# Shaping a nanobody against a Nonomuraea STAS domain

The target was a STAS domain-containing protein from Nonomuraea.

Target sequence, which may represent a single domain: MDALTLTTRERDGTATVSVAGEIDIATIGQLRRYVLEIVAGGVRRVVLDMTKVSFIDAAGLGAMVGLATLAAQRGVALVLGEVSAAVTRLVEVTGLGDRFAVQTG

Starting nanobody, numbered sequentially along the chain: EVQLQESGGGLVQAGGSLRLSCAASGRTFSILQMGWFRQAPGKEREFVAEINLIAGKTYYADSVKGRFTISRDNAKNTVYLQMNSLKPEDTAVYYCAALTLGLFGTRYWGQGTQVTVSS

Here is the predicted structure of the unmutated complex.
């Protein structure tokens, strides 16, 4: 069974979501649903703590980019916080590393 | 690259009002959120107010709700903080902040403007 472990801490309107496990086509839906529920709850920012992400593929990263756009339309910033080596490698391979910044809430 | 310039700080008596302005320049079309933080002597910087420039949604710290209003001028890439019913506890350096659009968005800060509320 492919599932993510997702937990949330909130402070000052920032929800920090700890993501653990593998992000791929089998788990994208879980992550999307979890984050969209937080967005609907009226926070101003969601920070994804990706330090425990053991695997991520291009589809997963693309889904998160799309999710950030959707959150922005609803008034919520969705940004990456700290990331694992797996996430770092994918960001570098996709050419997004030039603009990558660690966000902490 | 985004540059932020605050203005409008000063000395005001308790119960009075001030309006802060923050003008953004540079790659301003990429800005998602603009807002205000403040830092009193000996304390950590704290959130005050924020507006989402795409959706228009606003957020306020509990300590300022009902007294402060954040607003924007879309034509000028400028946000304002209207501060009413000021208290000595509002004394701080007020910083403008901007967050750029996207998963990899970057936060930018202004230089700060001093607000002093005398009792």
């Amino acid at each position: 069974m492919d599932a993510l472990t997702l937990t949330t801490r909130e402070r000052d309107g920032t929800a920090t979501v700890s993501v653990a496990g593998e992000i791929d086509i089998a788990t994208i839906g879980q992550l999307r649903r979890y984050v969209l529920e937080i967005v609907a709850g009226g926070v101003r920012r969601v920070v994804l703590d990706m330090t425990k992400v053991s695997f991520i593929d291009a589809a997963g990263l693309g889904a998160m980019v799309g999710l950030a756009t959707l959150a922005a339309q609803r008034g919520v910033a969705l940004v990456l916080g700290e990331v694992s080596a797996a996430v770092t490698r994918l960001v570098e391979v996709t050419g997004l590393g030039d603009r990558f910044a660690v966000q902490t809430g | 690259e985004v540059q932020l310039q605050e203005s409008g700080g000063g000395l005001v008596q308790a119960g009075g009002s001030l309006r802060l302005s923050c003008a953004a320049s540079g790659r301003t079309f990429s800005i998602l959120q603009m807002g205000w933080f403040r830092q009193a002597p000996g304390k950590e910087r704290e959130f005050v107010a924020e507006i989402n420039l795409i959706a228009g949604k606003t957020y306020y710290a509990d300590s300022v709700k009902g007294r402060f209003t954040i607003s924007r001028d879309n034509a000028k890439n400028t946000v304002y903080l209207q501060m009413n019913s000021l208290k000595p506890e509002d004394t701080a350096v007020y910083y403008c902040a901007a967050l750029t659009l996207g998963l990899f968005g970057t936060r930018y800060w202004g230089q700060g403007t001093q607000v002093t509320v005398s009792s």

All structures and outcomes described here were predicted by computer, and none was tested experimentally.

## CDR1 and the tip of CDR3

The first candidate, Q33Y in CDR1, left the nanobody's predicted hold on the target far looser than that of the starting design. Binder Q33 had formed a hydrogen bond to the backbone of target R44, a loop residue. With tyrosine there, no reliable binding arrangement emerged. The rigid ring probably could not reproduce a bond made by a slimmer, flexible amide, and Q33 stayed.

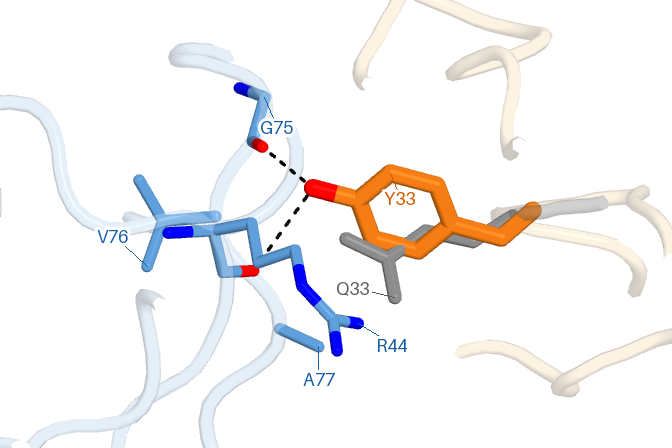
Q33Y is shown with the old side chain in gray, the new one in orange, and target R44, G75, V76 and A77 in blue. These views use one predicted model apiece and draw its polar contacts as dashes; some don't hold up in repeat predictions, and the text doesn't count them.

What F104I did, basically, was sharply reduce predicted binding. In CDR3, binder F104 had nestled against target L80, V91, L96 and F100, a hydrophobic patch assembled from strand, helix and loop. The mutant could not be placed on the target with confidence and was dropped. Isoleucine is also hydrophobic, which suggested that the patch needed the size or flat shape of the ring as well.

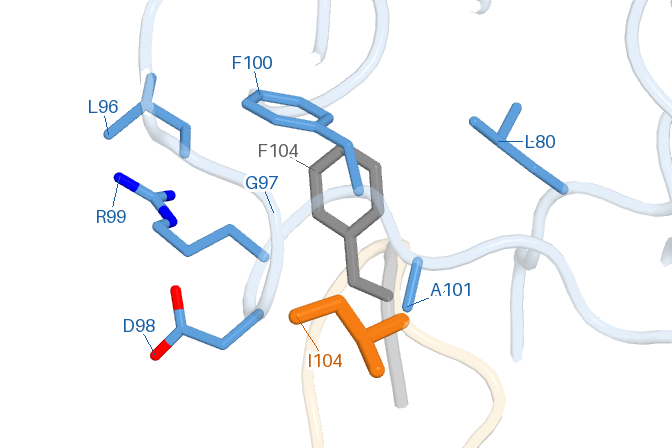
F104I is shown near target L80, L96, G97 and F100.

For L32S in CDR1, the computed verdict was improved binding. Binder L32 had rested against target A72 and A77, whereas serine made no lasting contact. The hydrogen bond from binder Y59 to the backbone of target V43 also disappeared. These losses did not explain the gain, although a smaller residue may have let the loop settle more comfortably. The L32S candidate became the best design so far.

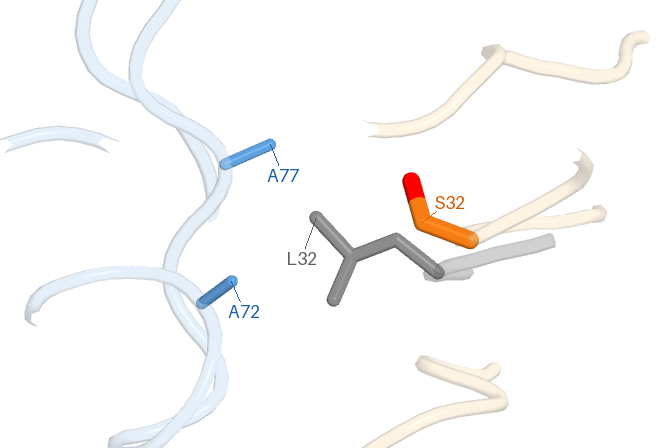
L32S is shown alongside target A72 and A77.

Added to that design, F104S made for a far worse binder in the prediction. Serine replaced the ring that had covered target L80, V91, L96 and F100, and the position of the nanobody became uncertain. A small polar side chain offers little to such a greasy surface. Together with the isoleucine result, this pointed to a need for a large hydrophobic group, and F104 was retained.

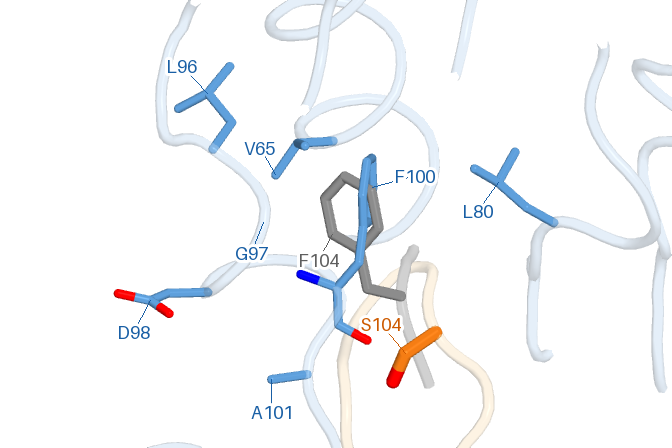
F104S is shown with target residues including V65, L80, L96 and F100.

## The flanks of CDR3

The predicted affinity of the G102I candidate showed a steep decline from the best design so far. Binder G102 had only grazed target A68, L78 and V79, yet the mutant yielded no dependable complex. Glycine fits tight spaces and adopts backbone angles that a branched residue resists. Either property could have helped to position its neighbors, binder L103 and F104, and the glycine was kept.

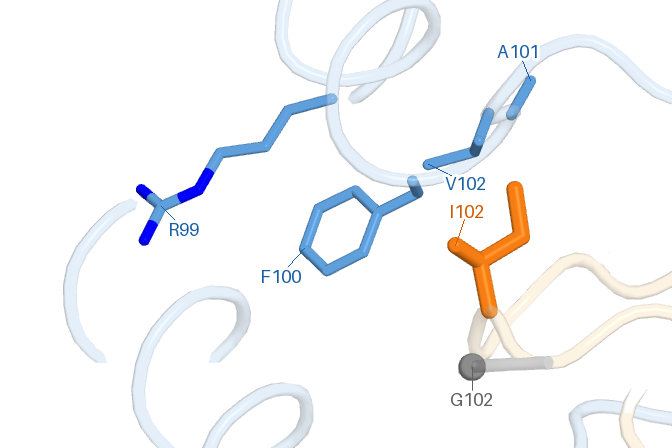
G102I is shown beside target R99, F100, A101 and V102.

G105T left the modelled grip much weaker than that of the best design so far. The backbone of binder G105 had made a hydrogen bond to target Q103, and with threonine no convincing bound structure was found. Branching close to the backbone may have crowded the target or distorted the loop immediately after binder F104. The mutation was discarded.

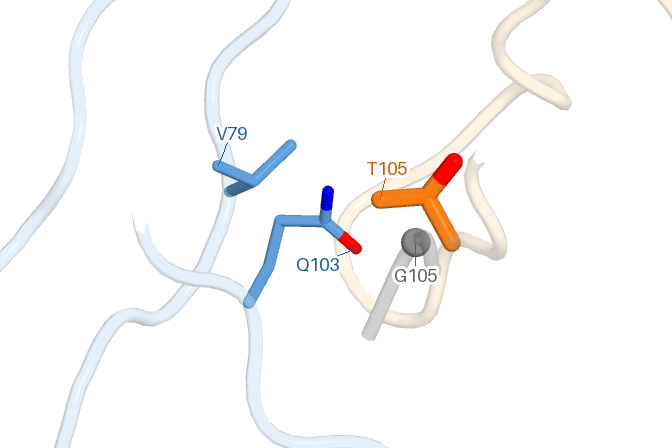
G105T is shown with target V79 and Q103.

In essence, L101N left predicted binding as it was. Leucine and asparagine at this CDR3 position both merely brushed target A72, while binder I54 gained packing against that same alanine. Tolerance of a swap from hydrophobic to polar suggested that this side chain contributed little to the interface. With no clear gain, the mutation was not carried forward.

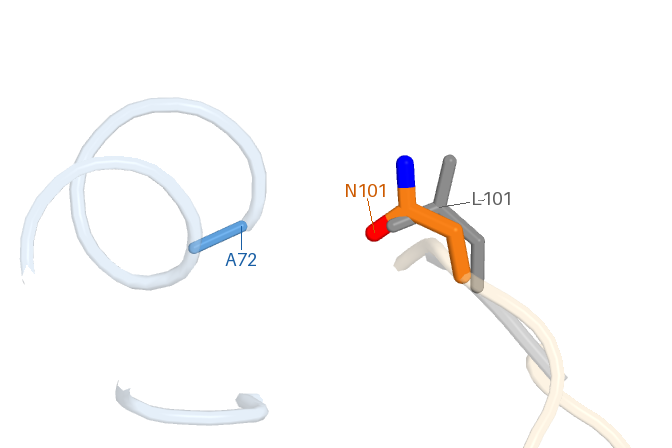
L101N is shown next to target A72.

The computed binding verdict on Y108R was steady. Neither residue at this position, at the end of CDR3, kept up any contact with the target. A salt bridge appeared elsewhere, between binder E50 and target R45, but brought no overall advantage. An attractive new contact was therefore not enough to mark a better candidate, and Y108 remained.

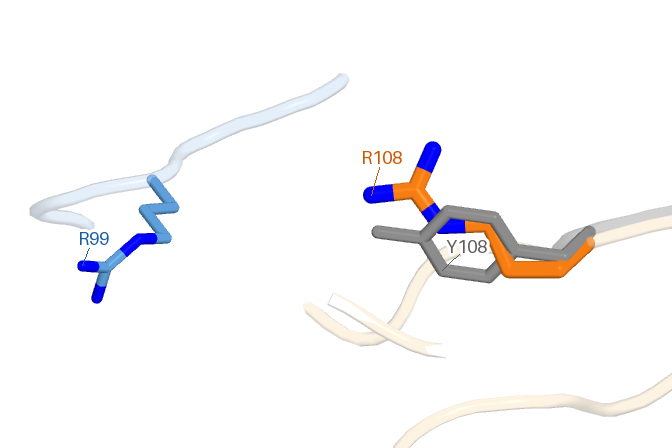
Y108R is shown with target R99.

## CDR2 and the base of CDR1

Against the target, I54V made for an essentially unchanged binder in the model. Isoleucine in this CDR2 position had lain at the edge of target A72, and the shorter valine did likewise, probably giving up little buried surface. Target R45 gained a hydrogen bond with binder Q33 and a salt bridge with binder E50, without any net benefit. The best design so far kept I54.

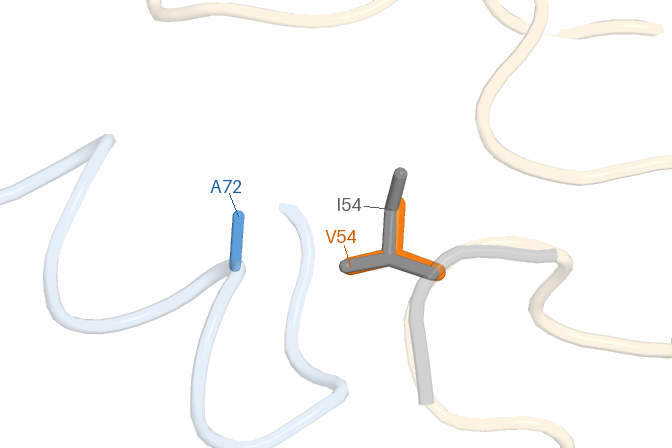
I54V is shown near target A72.

For M34L in CDR1, predicted affinity registered an improvement over the best design so far. Neither methionine nor leucine engaged the target consistently. Elsewhere, binder framework residue E44 gained a salt bridge to target R11, while binder E50 lost its packing against target R44. The side chain at this position usually points into a nanobody's core, so the benefit may have come indirectly, through a small adjustment of the binding face. M34L was carried forward with L32S.

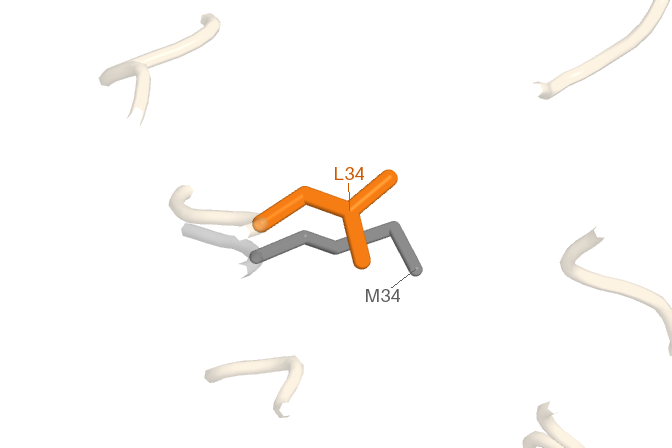
M34L is shown alone, with no target residue close enough to be drawn.

## Where CDR3 and CDR2 border the target

G105S left the predicted hold looser than that of the best design so far. The backbone hydrogen bond from binder G105 to target Q103 gave way to faint contacts with target V79 and A101, and the salt bridge between binder E44 and target R11 was lost. The penalty was milder than it had been for threonine, as might be expected of a smaller residue in a cramped turn. Glycine stayed.

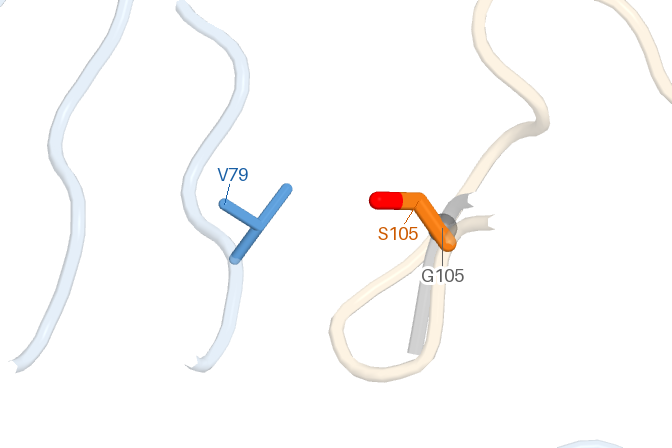
G105S is shown beside target V79.

What A55F did was greatly reduce modelled binding. In CDR2, binder A55 had lightly skirted target A72, Q73, R74 and G75, where a helix runs into a loop. Phenylalanine pressed against target A72 and Q73, so the added packing did not account for the decline. Fitting a bulky ring against the end of the helix may have strained the surrounding interface. The candidate was set aside.

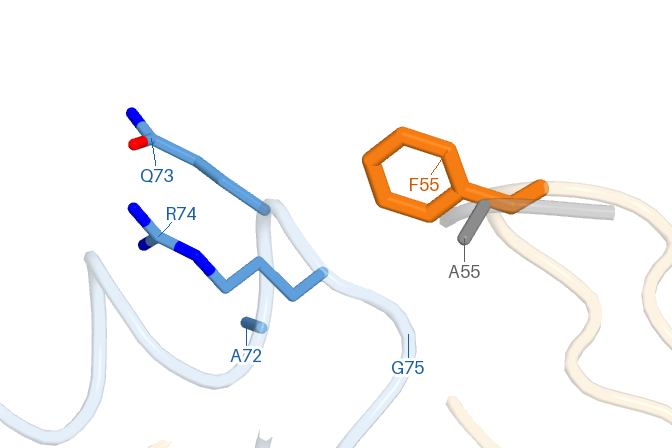
A55F is shown with target A72, Q73, R74 and G75.

With T106E in CDR3, the verdict on predicted binding was no real change. Binder T106 had made only glancing contact with target A101 and Q103, whereas glutamate lay against target R99 and formed a salt bridge with it. Charged groups must shed some water to pair up, and that cost may have cancelled the attraction here. The mutation was not adopted.

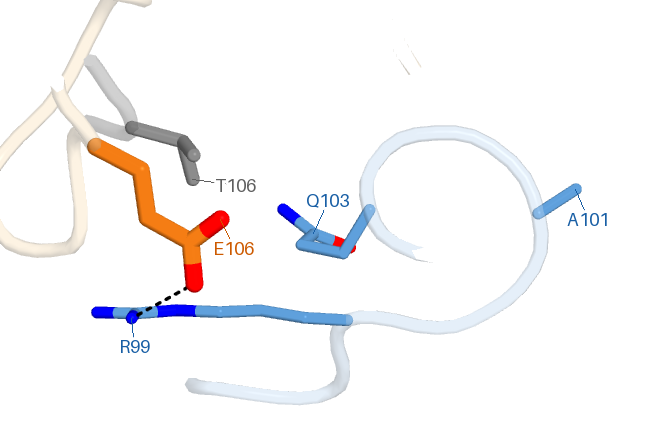
T106E is shown among target R99, A101 and Q103.

## Around the target's R44, R45 and G75 to L80 stretch

Y59I made for a much poorer binder, according to the prediction. In CDR2, binder Y59 had leaned on target R44 and formed a hydrogen bond to the backbone of target G75. Isoleucine preserved contact with the arginine but had no hydroxyl to supply the bond. Tyrosine's long reach and polar tip thus appeared to matter, and it was retained.

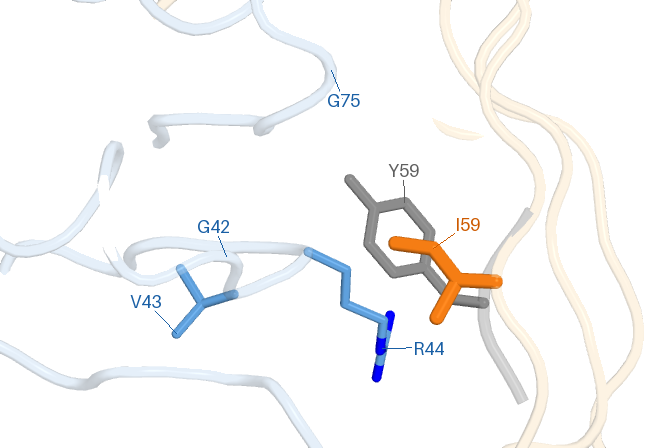
Y59I is shown near target G42, V43, R44 and G75.

The expected affinity of the Q33H candidate fell far below that of the best design so far. Where binder Q33 had bonded to the backbone of target R44, histidine gave no trustworthy complex to inspect. Histidine can form hydrogen bonds, but like tyrosine it carries its polar groups on a rigid ring. Both results suggested that glutamine's particular reach and geometry counted, so it stayed.

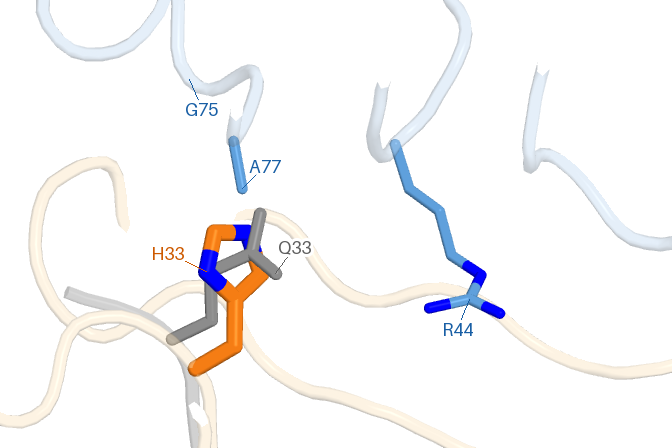
Q33H is shown alongside target R44, G75 and A77.

G105N, in CDR3, loosened the computed hold on the target considerably. Asparagine settled against target V79, but the backbone hydrogen bond to target Q103 was gone. Threonine, serine and asparagine had now all fared worse than glycine, implying that the loop needed either glycine's flexibility or its lack of a side chain. This mutation was also left out.

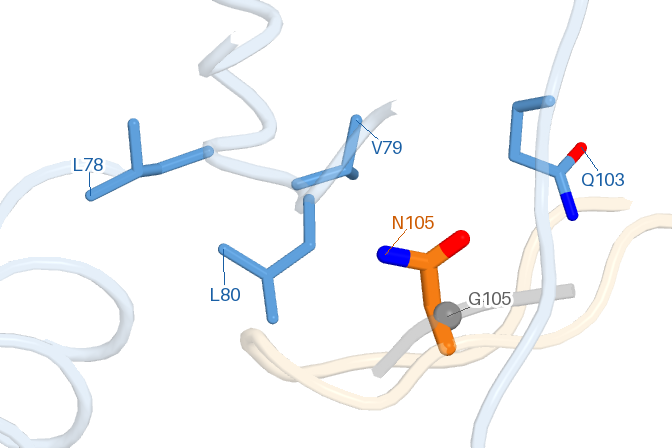
G105N is shown with target L78, V79, L80 and Q103.

What R107E did, put simply, was give predicted binding a large boost. Binder R107, in CDR3, had held a positive charge close to the positive target residues R44 and R45. Glutamate replaced that repulsion with a salt bridge to target R45. The same arginine also gained a hydrogen bond with binder Q33 and a salt bridge with binder E50, which recovered its packing against target R44.

Reversing the charge probably allowed a whole polar network to form around the two target arginines. The hydrogen bond from binder G105 to target Q103 was lost, which suggested that this bond alone had not been the reason glycine was preferred there. R107E joined L32S and M34L in the best design so far.

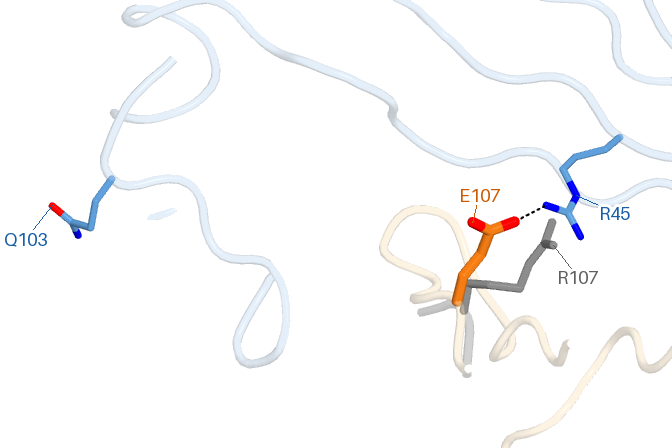
R107E is shown beside target R45 and Q103.

For N52K in CDR2, the modelled verdict was greatly worsened binding. Binder N52 had both touched target G75 and formed a hydrogen bond to its backbone. Lysine kept the contact but lost the bond, and the nanobody shifted on the target. Binder Q33 also lost its hydrogen bonds to target R45 and the backbone of target R44, along with its packing against target A77. The longer, positively charged side chain probably fitted poorly near this basic surface, and N52 was kept.

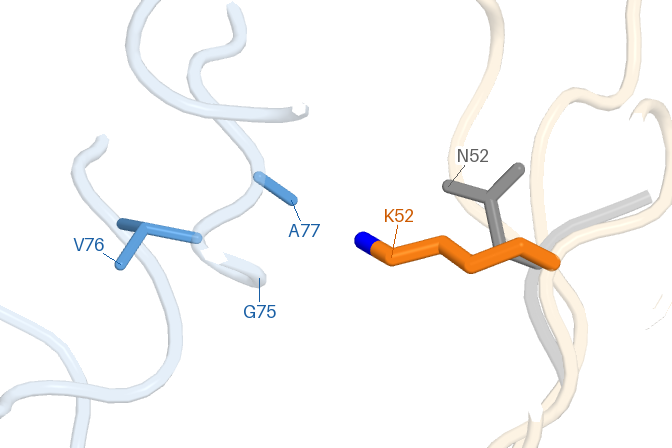
N52K is shown near target G75, V76 and A77, with the old binder laid onto the new pose.

## The interface as a whole

The best design overall carried L32S, M34L and R107E. It was predicted to bind far better than the starting nanobody, and its interface was modelled with confidence.

Final sequence: EVQLQESGGGLVQAGGSLRLSCAASGRTFSISQLGWFRQAPGKEREFVAEINLIAGKTYYADSVKGRFTISRDNAKNTVYLQMNSLKPEDTAVYYCAALTLGLFGTEYWGQGTQVTVSS

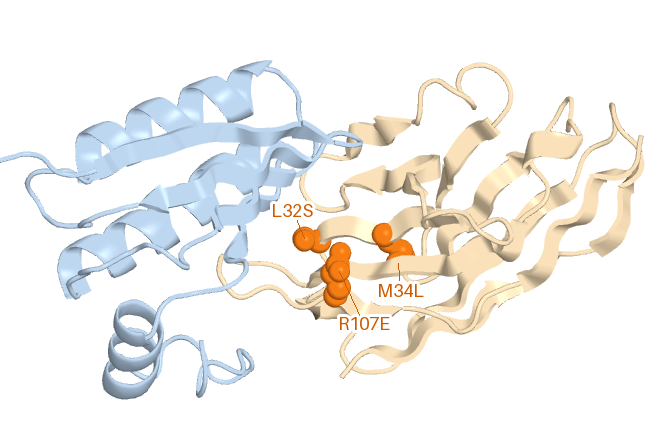
The final complex is shown with the target in pale blue, the binder in pale orange and the side chains that differ from the start as orange spheres.

The predictions favored a binder with a hydrophobic anchor in CDR3. Binder L103, which was never mutated, lay against target M64, V65 and A68 in a helix and L78, V79 and L80 in a strand, and its backbone formed a hydrogen bond with that of target L80. Binder F104 covered target L80, V91, L96, G97 and F100, where its aromatic ring was strongly preferred to isoleucine or serine. On either side of this pair, binder positions 102 and 105 did best as glycine.

Opposite target R44 and R45, the predictions favored acidic and hydrogen-bonding side chains: glutamate at binder position 107, working alongside binder E50, and glutamine at position 33. Binder F47 and L99 added packing around these arginines, and binder E44 paired with target R11, although none of them was varied. At the backbone of target G75, the preferred partners were the amide of binder N52 and the hydroxyl-bearing ring of binder Y59.

Away from these anchors, the predictions preferred serine at binder position 32 and leucine at 34, and were indifferent to the mutations tried at 54, 101, 106 and 108. They argued against rings at binder positions 33 and 55, lysine at 52, loss of the aromatic side chains at 59 and 104, replacement of either flanking CDR3 glycine, and a positive charge facing target R44 and R45.